Designing a minibinder against a Neisseria DUF306 domain-containing protein

The surface that the binder covers is formed by an exposed loop of the target, the helix that follows it, and a neighbouring loop from earlier in the chain. It offers a mixture of backbone groups, polar side chains and hydrophobic patches. The target is a DUF306 domain-containing protein from Neisseria, and the binder is a minibinder of 73 residues. All structures and effects on binding described here are computed predictions, not measurements.

Target sequence: MLAACTVTPQQSGSAAPPQSSTHVKRIWKLIEMEGFSRDQLINAKATMDWTKLPKIHAYMGCNQLIFSAEKMNAGQISFSNAAATRMYCAETMKLEQTFLSKLNSIHSYTVQGHELILNSPKGKSMRFIAEDWD

Starting binder: MILDNKPVKIAEISLEEAKKLKEKFKKNVIPYYDKETNEEVAFLIKENDDYMLLAEYDKEKDKYIVYVQPLEQ

The predicted pose of the binder on its target:
């Protein structure tokens, strides 16, 4: 059958990437989000900590952001409203607010290897790399 | 980027005008504070996910400088 001709991909152990909860429980560094260069994201130390799911701590250059993963199942996810500190950092306010805004539209995720992609109805919204892979 | 994700200055307003603006948008106003002094140095008005109004206090002018800040392309 069709699958037969490519069965190697299915049984190869190249990765059974998606399903392990420990595979997703990492600290994720934001490396792609529309409107920001990779250097901006790196300099802001933009990160999201999934090691304590469903509770998530995130940092987008200024404030501590705290929220929860909800309905996390089979690559689906949504996020609660975030609590945040309220310190003003002129250089990163746009980044922090853009992240929070995009978070509202996320409904799924993909983890492959050491990358996490968060998706919105418009497609790939944000891409992260595991901090310990760096 | 092309859309120019940079803030666009739209006004300079007095402290009294800023107070009235905050009263108008009340629940949509989010204050931000200086880390060291804990005094308010900015506030944000967010009515949707596409852009926000950002008011930064300018100590030399004793006014808030108001910007429209795009959040998404």
């Amino acid at each position: 059958m069709l699958a037969a001709c490519t069965v190697t991909p299915q049984q190869s152990g190249s990765a059974a990437p998606p399903q392990s909860s420990t595979h997703v429980k990492r600290i994720w560094k934001l490396i792609e989000m529309e409107g920001f260069s990779r250097d901006q994201l790196i300099n802001a130390k933009a990160t999201m900590d999934w090691t304590k799911l469903p509770k998530i701590h995130a940092y987008m250059g200024c404030n501590q952001l705290i929220f929860s993963a909800e309905k996390m199942n089979a690559g689906q996810i949504s996020f609660s409203n975030a609590a945040a500190t309220r310190m003003y950092c002129a250089e990163t306010m746009k980044l922090e607010q853009t992240f929070l805004s995009k978070l509202n539209s996320i409904h799924s995720y993909t983890v492959q290897g050491h990358e996490l992609i968060l998706n919105s109805p418009k497609g790939k919204s944000m891409r992260f790399i595991a901090e310990d892979w760096d | 980027m092309i859309l120019d994700n940079k803030p666009v200055k739209i006004a300079e307003i007095s402290l009294e005008e800023a107070k009235k603006l905050k009263e108008k948008f009340k629940k949509n106003v989010i204050p931000y504070y200086d880390k060291e002094t804990n005094e308010e140095v900015a506030f944000l008005i967010k009515e949707n996910d596409d852009y926000m109004l950002l008011a930064e206090y300018d100590k030399e002018k004793d006014k808030y400088i108001v910007y429209v800040q795009p959040l998404e392309q």

In the starting model, the binder's second strand runs along the target loop from Arg86 to Tyr88. Residues of its third, fourth and fifth strands reach target Tyr88 and the helix bearing Lys94 and Gln97, while its tail extends toward target Glu34. Each trial edits the best design so far, called the reference, and is compared with it. Edits always refer to binder positions.

Trial 1 makes the edit L44I in the third strand, and the design comes out ahead in the prediction. Leucine and isoleucine both rest against target Gln97, so the contacts do not explain the gain. Isoleucine branches at its beta carbon and generally suits strands, which may help to steady this part of the binder. L44I is carried forward.

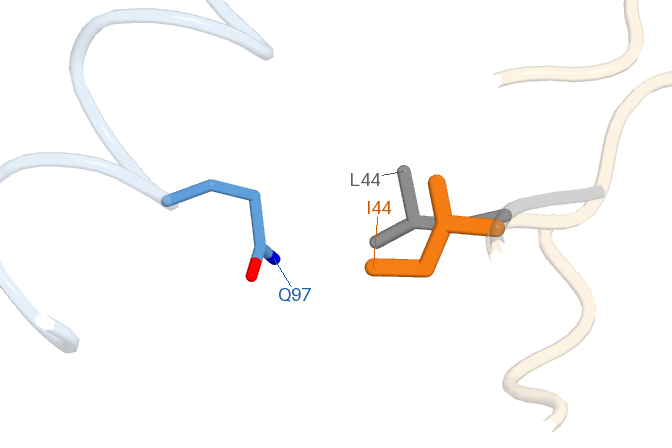
L44I beside target Gln97, with the old side chain in gray, the new one in orange and the target in blue. Throughout, dashed lines are the polar contacts of just the one model drawn; the text follows the consensus of the predictions, so the two can differ.

Trial 2 introduces Y32W in the second strand, and the modelled interface deteriorates sharply. Binder Tyr32 lies against target Arg86, Met87, Tyr88 and Met93 and forms a hydrogen bond to Gln97, linking the loop to the helix. With tryptophan, the binder cannot be placed reliably. The larger ring probably fits this space poorly, and it has no hydroxyl to offer. Tyr32 stays.

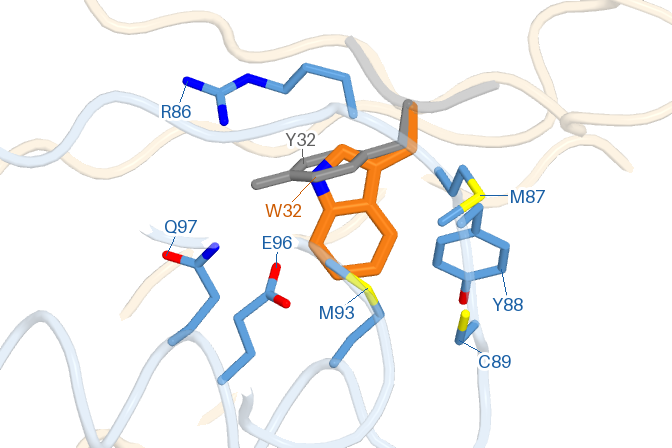
Y32W laid onto the earlier design's pose, near target Arg86, Met87, Tyr88, Met93 and Gln97.

In trial 3, Y32F comes out behind in the prediction. The binder shifts, so that Phe32 meets target Gln64, Ile66, Ala83, Ala84 and Thr85 in place of the tyrosine's partners, and binder Lys46 loses its hydrogen bond to target Ser101. Since phenylalanine lacks only the hydroxyl, the bond from Tyr32 to target Gln97 probably helps to hold the binder in register. The reference is unchanged.

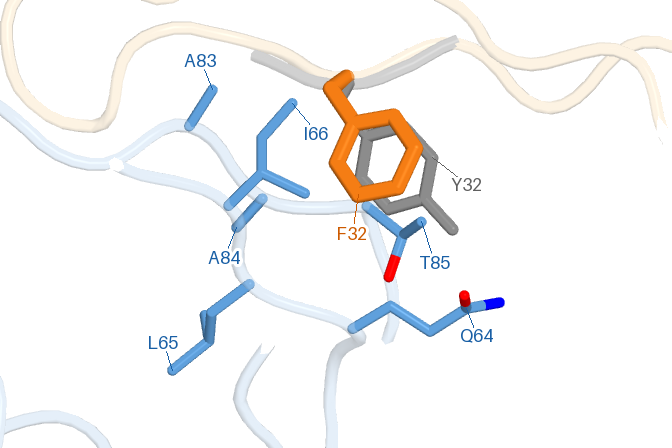
Y32F with the old binder laid onto the new pose, near target Gln64, Ile66 and Ala83 to Thr85.

Trial 4 places L54I in the fourth strand, and the modelled interface deteriorates. In the reference, binder Leu54 sits against the ring of target Tyr88, whereas isoleucine only grazes it. A hydrogen bond from binder Asp49 to target Asn104 also disappears. Moving the branch closer to the backbone seems to draw bulk away from the ring, so the exchange that helped at position 44 is not adopted here.

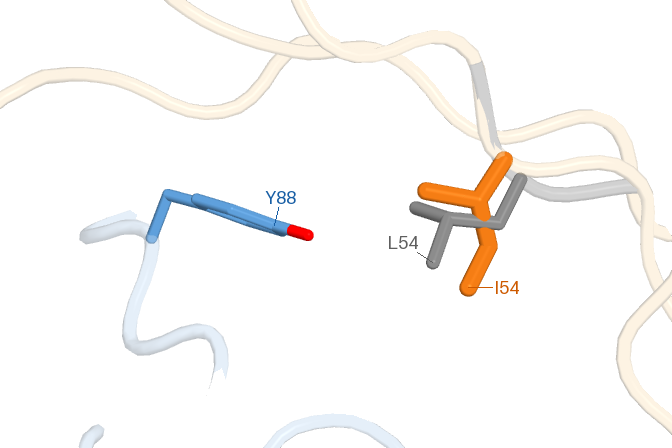
L54I beside target Tyr88.

With L54S, trial 5 falls far behind in the prediction. Serine makes no lasting contact with the target, and binder Asp49 loses both its contact with target Ser101 and its hydrogen bond to Asn104. A small polar side chain presumably leaves bare the part of target Tyr88 that leucine covers, which would explain why it costs more than isoleucine. The edit is dropped.

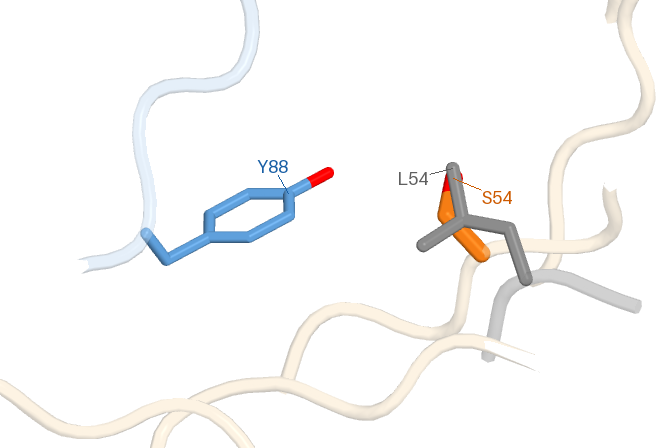
L54S and target Tyr88.

Trial 6 tests L54Y, which also comes out behind in the prediction. Despite its size, the new tyrosine makes only glancing contact with target Tyr88. Taken together, the three replacements suggest that this contact depends on the particular shape of leucine, and that hydrophobicity or bulk alone is not enough. The reference keeps Leu54.

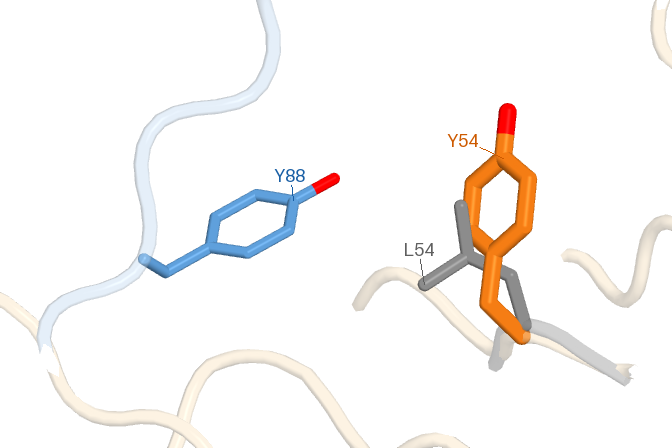
L54Y next to target Tyr88.

In trial 7 the edit is K46R, in the third strand, and the modelled interface deteriorates. Binder Lys46 donates hydrogen bonds to the backbone and side chain of target Gln97 and to Ser101. Arginine retains only the bond to the Gln97 side chain. The charge is the same, so geometry is the likely cause: a compact amino group can sit among acceptors that a longer, flat-ended side chain does not reach together. Lys46 is retained.

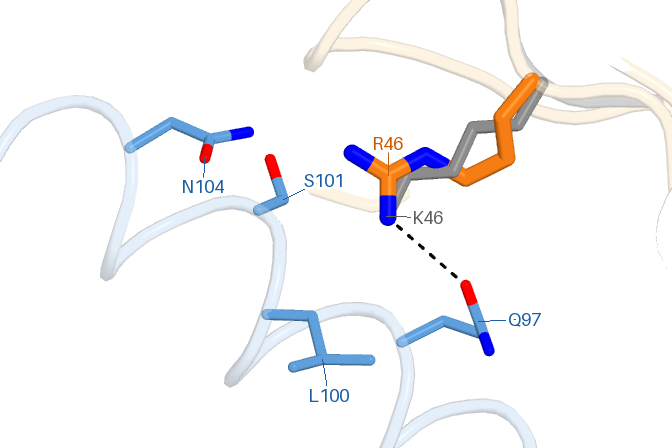
K46R with target Gln97, Leu100, Ser101 and Asn104.

Trial 8, K46F, comes out far behind in the prediction. The lysine's hydrogen bonds to the target helix cannot be made by a phenyl ring, and no dependable binding arrangement emerges. The loss is larger than with arginine, which suggests that keeping even part of this polar connection matters. The reference stands.

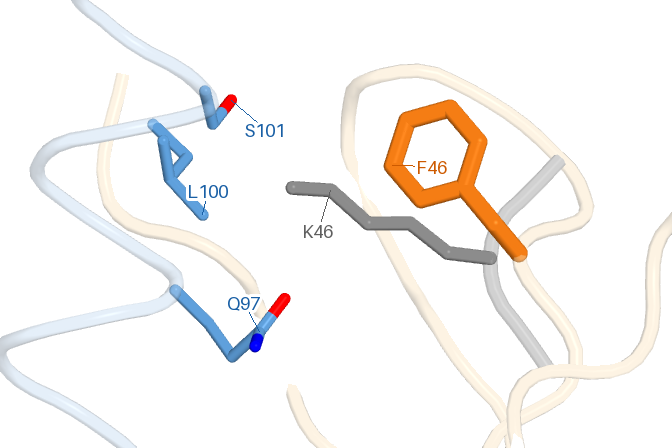
K46F with target Gln97, Leu100 and Ser101.

Trial 9 makes the edit I44H, and the modelled interface deteriorates severely. Binder Ile44 lies against target Gln97, but with histidine the position of the whole binder becomes uncertain, leaving no new contacts to interpret. A flat, polar ring may be poorly tolerated in a space that accepts both leucine and isoleucine. Ile44 remains.

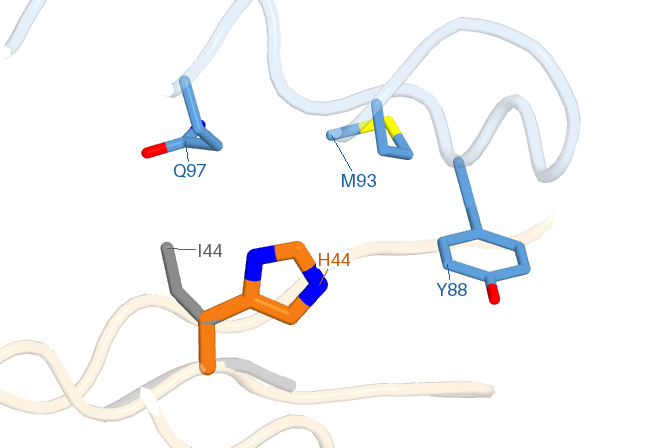
I44H near target Tyr88, Met93 and Gln97.

Trial 10 combines I2N+E72P, in loops at opposite ends of the chain, and the modelled interface improves. Position 2 has no persistent contact with the target before or after. Binder Glu72 only brushes target Lys102, whereas Pro72 settles against Gly35, Phe36 and Thr98, and the backbone of binder Gln73 gains a hydrogen bond to target Lys102. Proline may stiffen the tail while supplying a small nonpolar surface. The contacts point to E72P, but neither edit is tested alone, so the gain belongs to the pair. Both enter the reference.

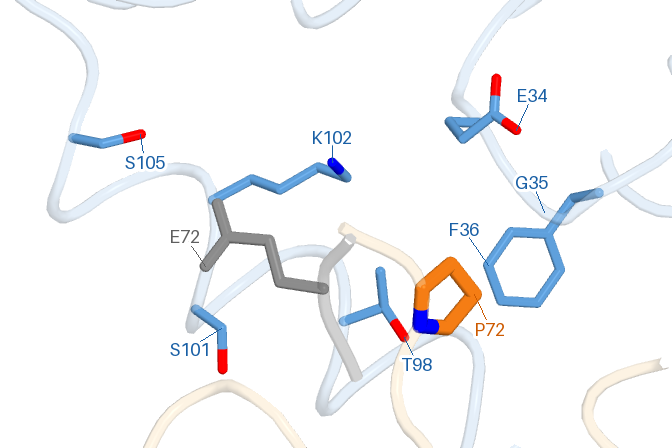
E72P among target Glu34, Gly35, Phe36, Thr98 and Lys102.

Trial 11 brings M52Y to the fourth strand and comes out ahead in the prediction. Binder Met52 contacts target Gln97. Tyrosine keeps that contact, extends to Met93 and forms a hydrogen bond to the backbone of Lys94, while binder Leu71 comes to rest against target Thr98. A broad ring tipped with a hydroxyl seems well suited to a helix surface that offers both nonpolar atoms and an accessible backbone group. M52Y is carried forward.

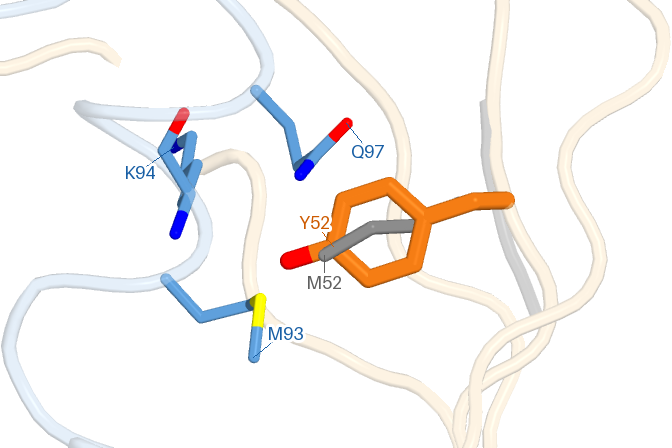
M52Y beside target Met93, Lys94 and Gln97.

In trial 12, A42E in the third strand puts the design far behind in the prediction. Binder Ala42 sits against target Tyr88. With glutamate the binder adopts a different pose, in which Glu42 forms a salt bridge with target Lys55 and touches Ile66. The original site probably has little room for a longer, charged side chain, and a new salt bridge need not make up for a displaced interface. Ala42 stays.

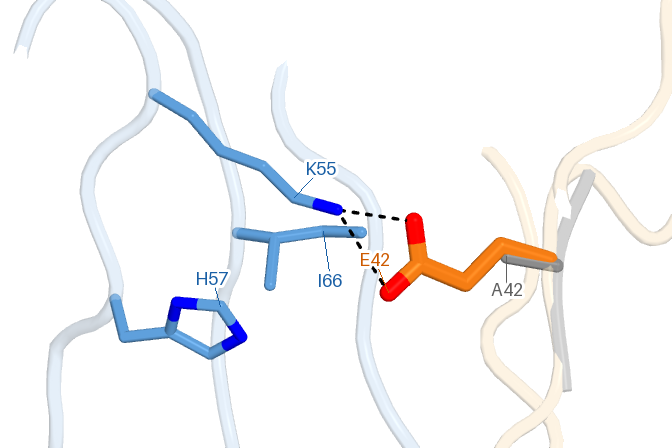
A42E with the old binder laid onto the new pose, near target Lys55, His57 and Ile66.

Trial 13 pairs a third-strand edit with a loop edit, V41M+D49Y, and the modelled interface deteriorates. Binder Met41 contacts target Tyr88 as valine did. Tyr49 lies against target Ser101 and Asn104 but lacks the aspartate's hydrogen bond to Ser101, and binder Leu54 loses contact with Tyr88. Either the missing bond or disturbed packing around Tyr88 could be responsible. Neither edit is kept.

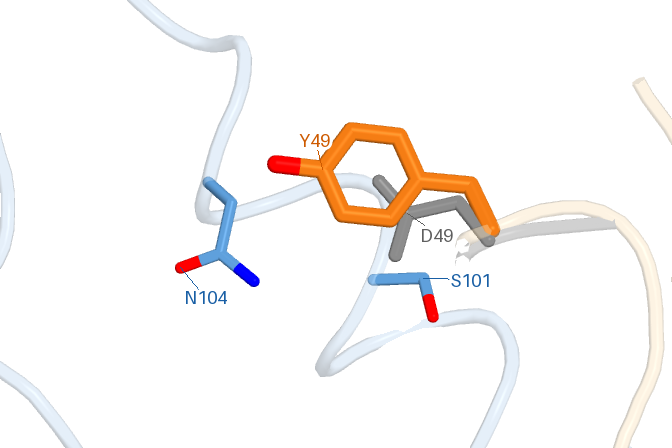
D49Y beside target Ser101 and Asn104.

Trial 14 applies K35H+Q69M, in a loop and the fifth strand, and comes out far behind in the prediction. In the reference, binder Lys35 leans on target Met87, and binder Gln69 on target Lys94. The variant docks differently: His35 makes a backbone hydrogen bond with target Ala82 and contacts both it and Leu100, while Met69 meets target Lys52 and Lys55. These contacts do not reveal which edit causes the move, and both are discarded.

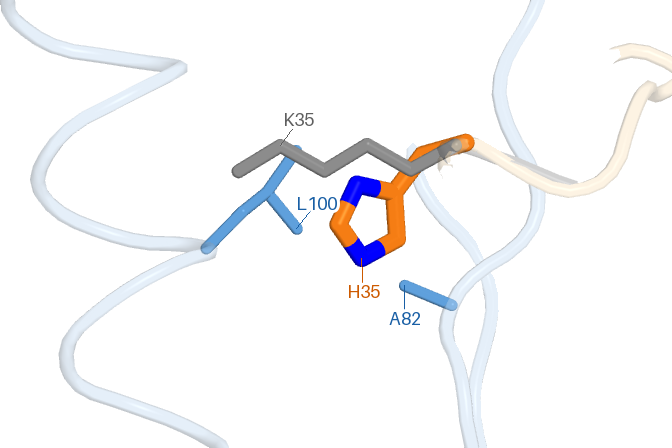
K35H with the old binder laid onto the new pose, near target Ala82 and Leu100.

With K35D+Y52R in trial 15, the modelled interface deteriorates greatly. The edits replace the lysine beside target Met87 and the tyrosine that engages Met93, Lys94 and Gln97, and the binder no longer finds a well-defined position. Aspartate lacks lysine's long hydrocarbon stem, and arginine puts a flexible, charged group in place of a ring. Either change could contribute, and the reference is unaltered.

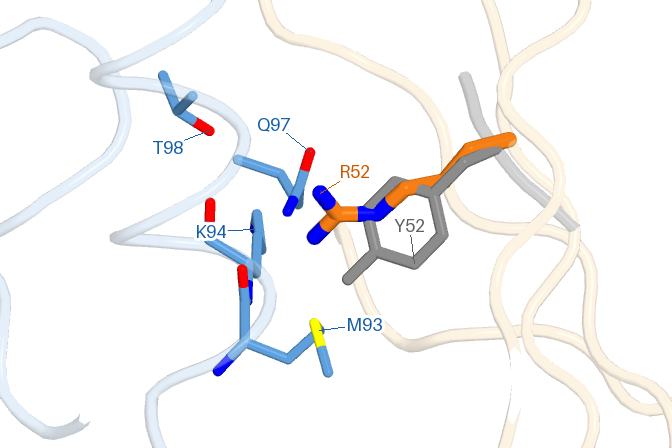
Y52R laid onto the earlier design's pose, near target Met93, Lys94, Gln97 and Thr98.

Trial 16, Y33Q+Y52R, lands far behind in the prediction. In the second strand, binder Gln33 keeps the backbone hydrogen bonds to target Arg86 and Tyr88 but loses the tyrosine's packing against Arg86. Binder Arg52 only skims target Met93, Lys94 and Gln97, and binder Lys46 loses its hydrogen bonds to Gln97 and Ser101. A new positive charge near Lys46 might disturb that network. Both designs containing Y52R fare badly, although neither isolates it. Tyr33 and Tyr52 are retained.

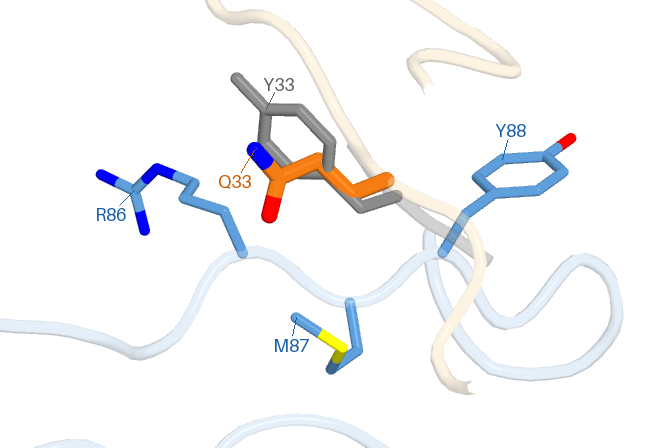
Y33Q alongside target Arg86, Met87 and Tyr88.

Trial 17 introduces K46W, and the modelled interface deteriorates. Tryptophan keeps a hydrogen bond to target Gln97 and lies against Gln97 and Ser101, but lacks lysine's bonds to the Gln97 backbone and to Ser101. Binder Ile44 gains contact with target Met93 as Tyr52 loses it, and binder Asp49 gives up its hydrogen bond and packing with Ser101. Like arginine, tryptophan can donate a hydrogen bond, which may be why both cost less than phenylalanine. The edit is not kept.

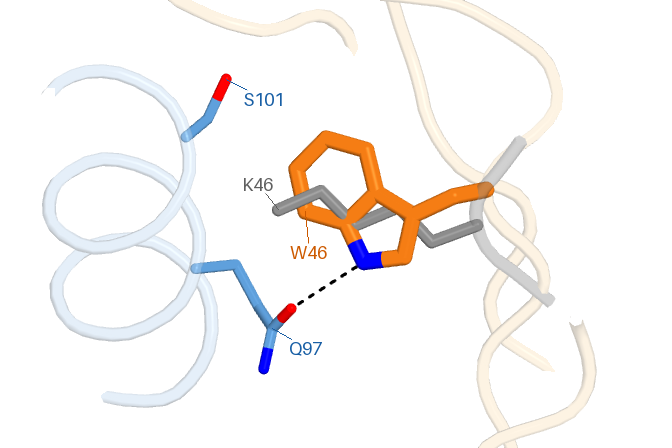
K46W beside target Gln97 and Ser101.

The best design overall is the one from trial 11, carrying I2N+L44I+M52Y+E72P. It comes out far ahead of the starting binder in the prediction, and its interface is modelled with confidence.

Final binder: MNLDNKPVKIAEISLEEAKKLKEKFKKNVIPYYDKETNEEVAFIIKENDDYYLLAEYDKEKDKYIVYVQPLPQ

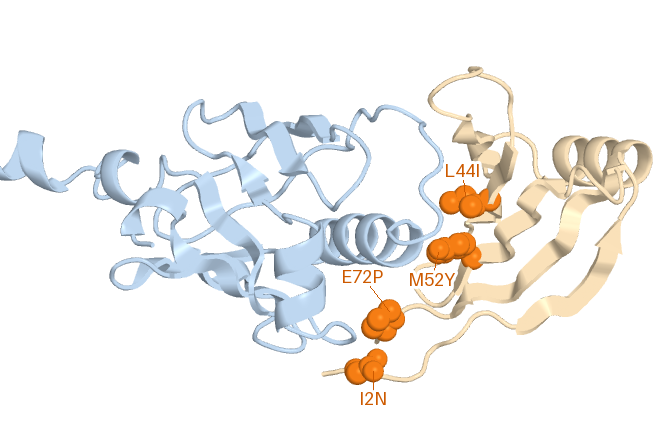
The whole final complex, with the target in pale blue, the binder in pale orange and the side chains that differ from the start as orange spheres.

Along the target loop from Arg86 to Tyr88, the predictions favor a binder strand that pairs through the backbone of position 33 and presents Tyr32, whose ring meets the loop while its hydroxyl reaches target Gln97. Around target Tyr88 they favor closely fitting nonpolar side chains, with alanine at binder position 42 and leucine at 54. Along the target helix they favor isoleucine at binder position 44, lysine at 46 to bridge target Gln97 and Ser101, and tyrosine at 52 to combine packing with a hydrogen bond to the target backbone. Binder Pro72 against target Gly35 and Phe36 is also favored, though only tested together with Asn2.

The predictions argue against enlarging binder Tyr32 or removing its hydroxyl, putting a long charged side chain at 42 or a polar ring at 44, reshaping Leu54, or trading the hydrogen bonds of Lys46 for bulk. Arginine at 52 is suspect on the evidence of paired edits. Overall, they favor added packing that leaves the hydrogen bonds to target Gln97 and Ser101 intact.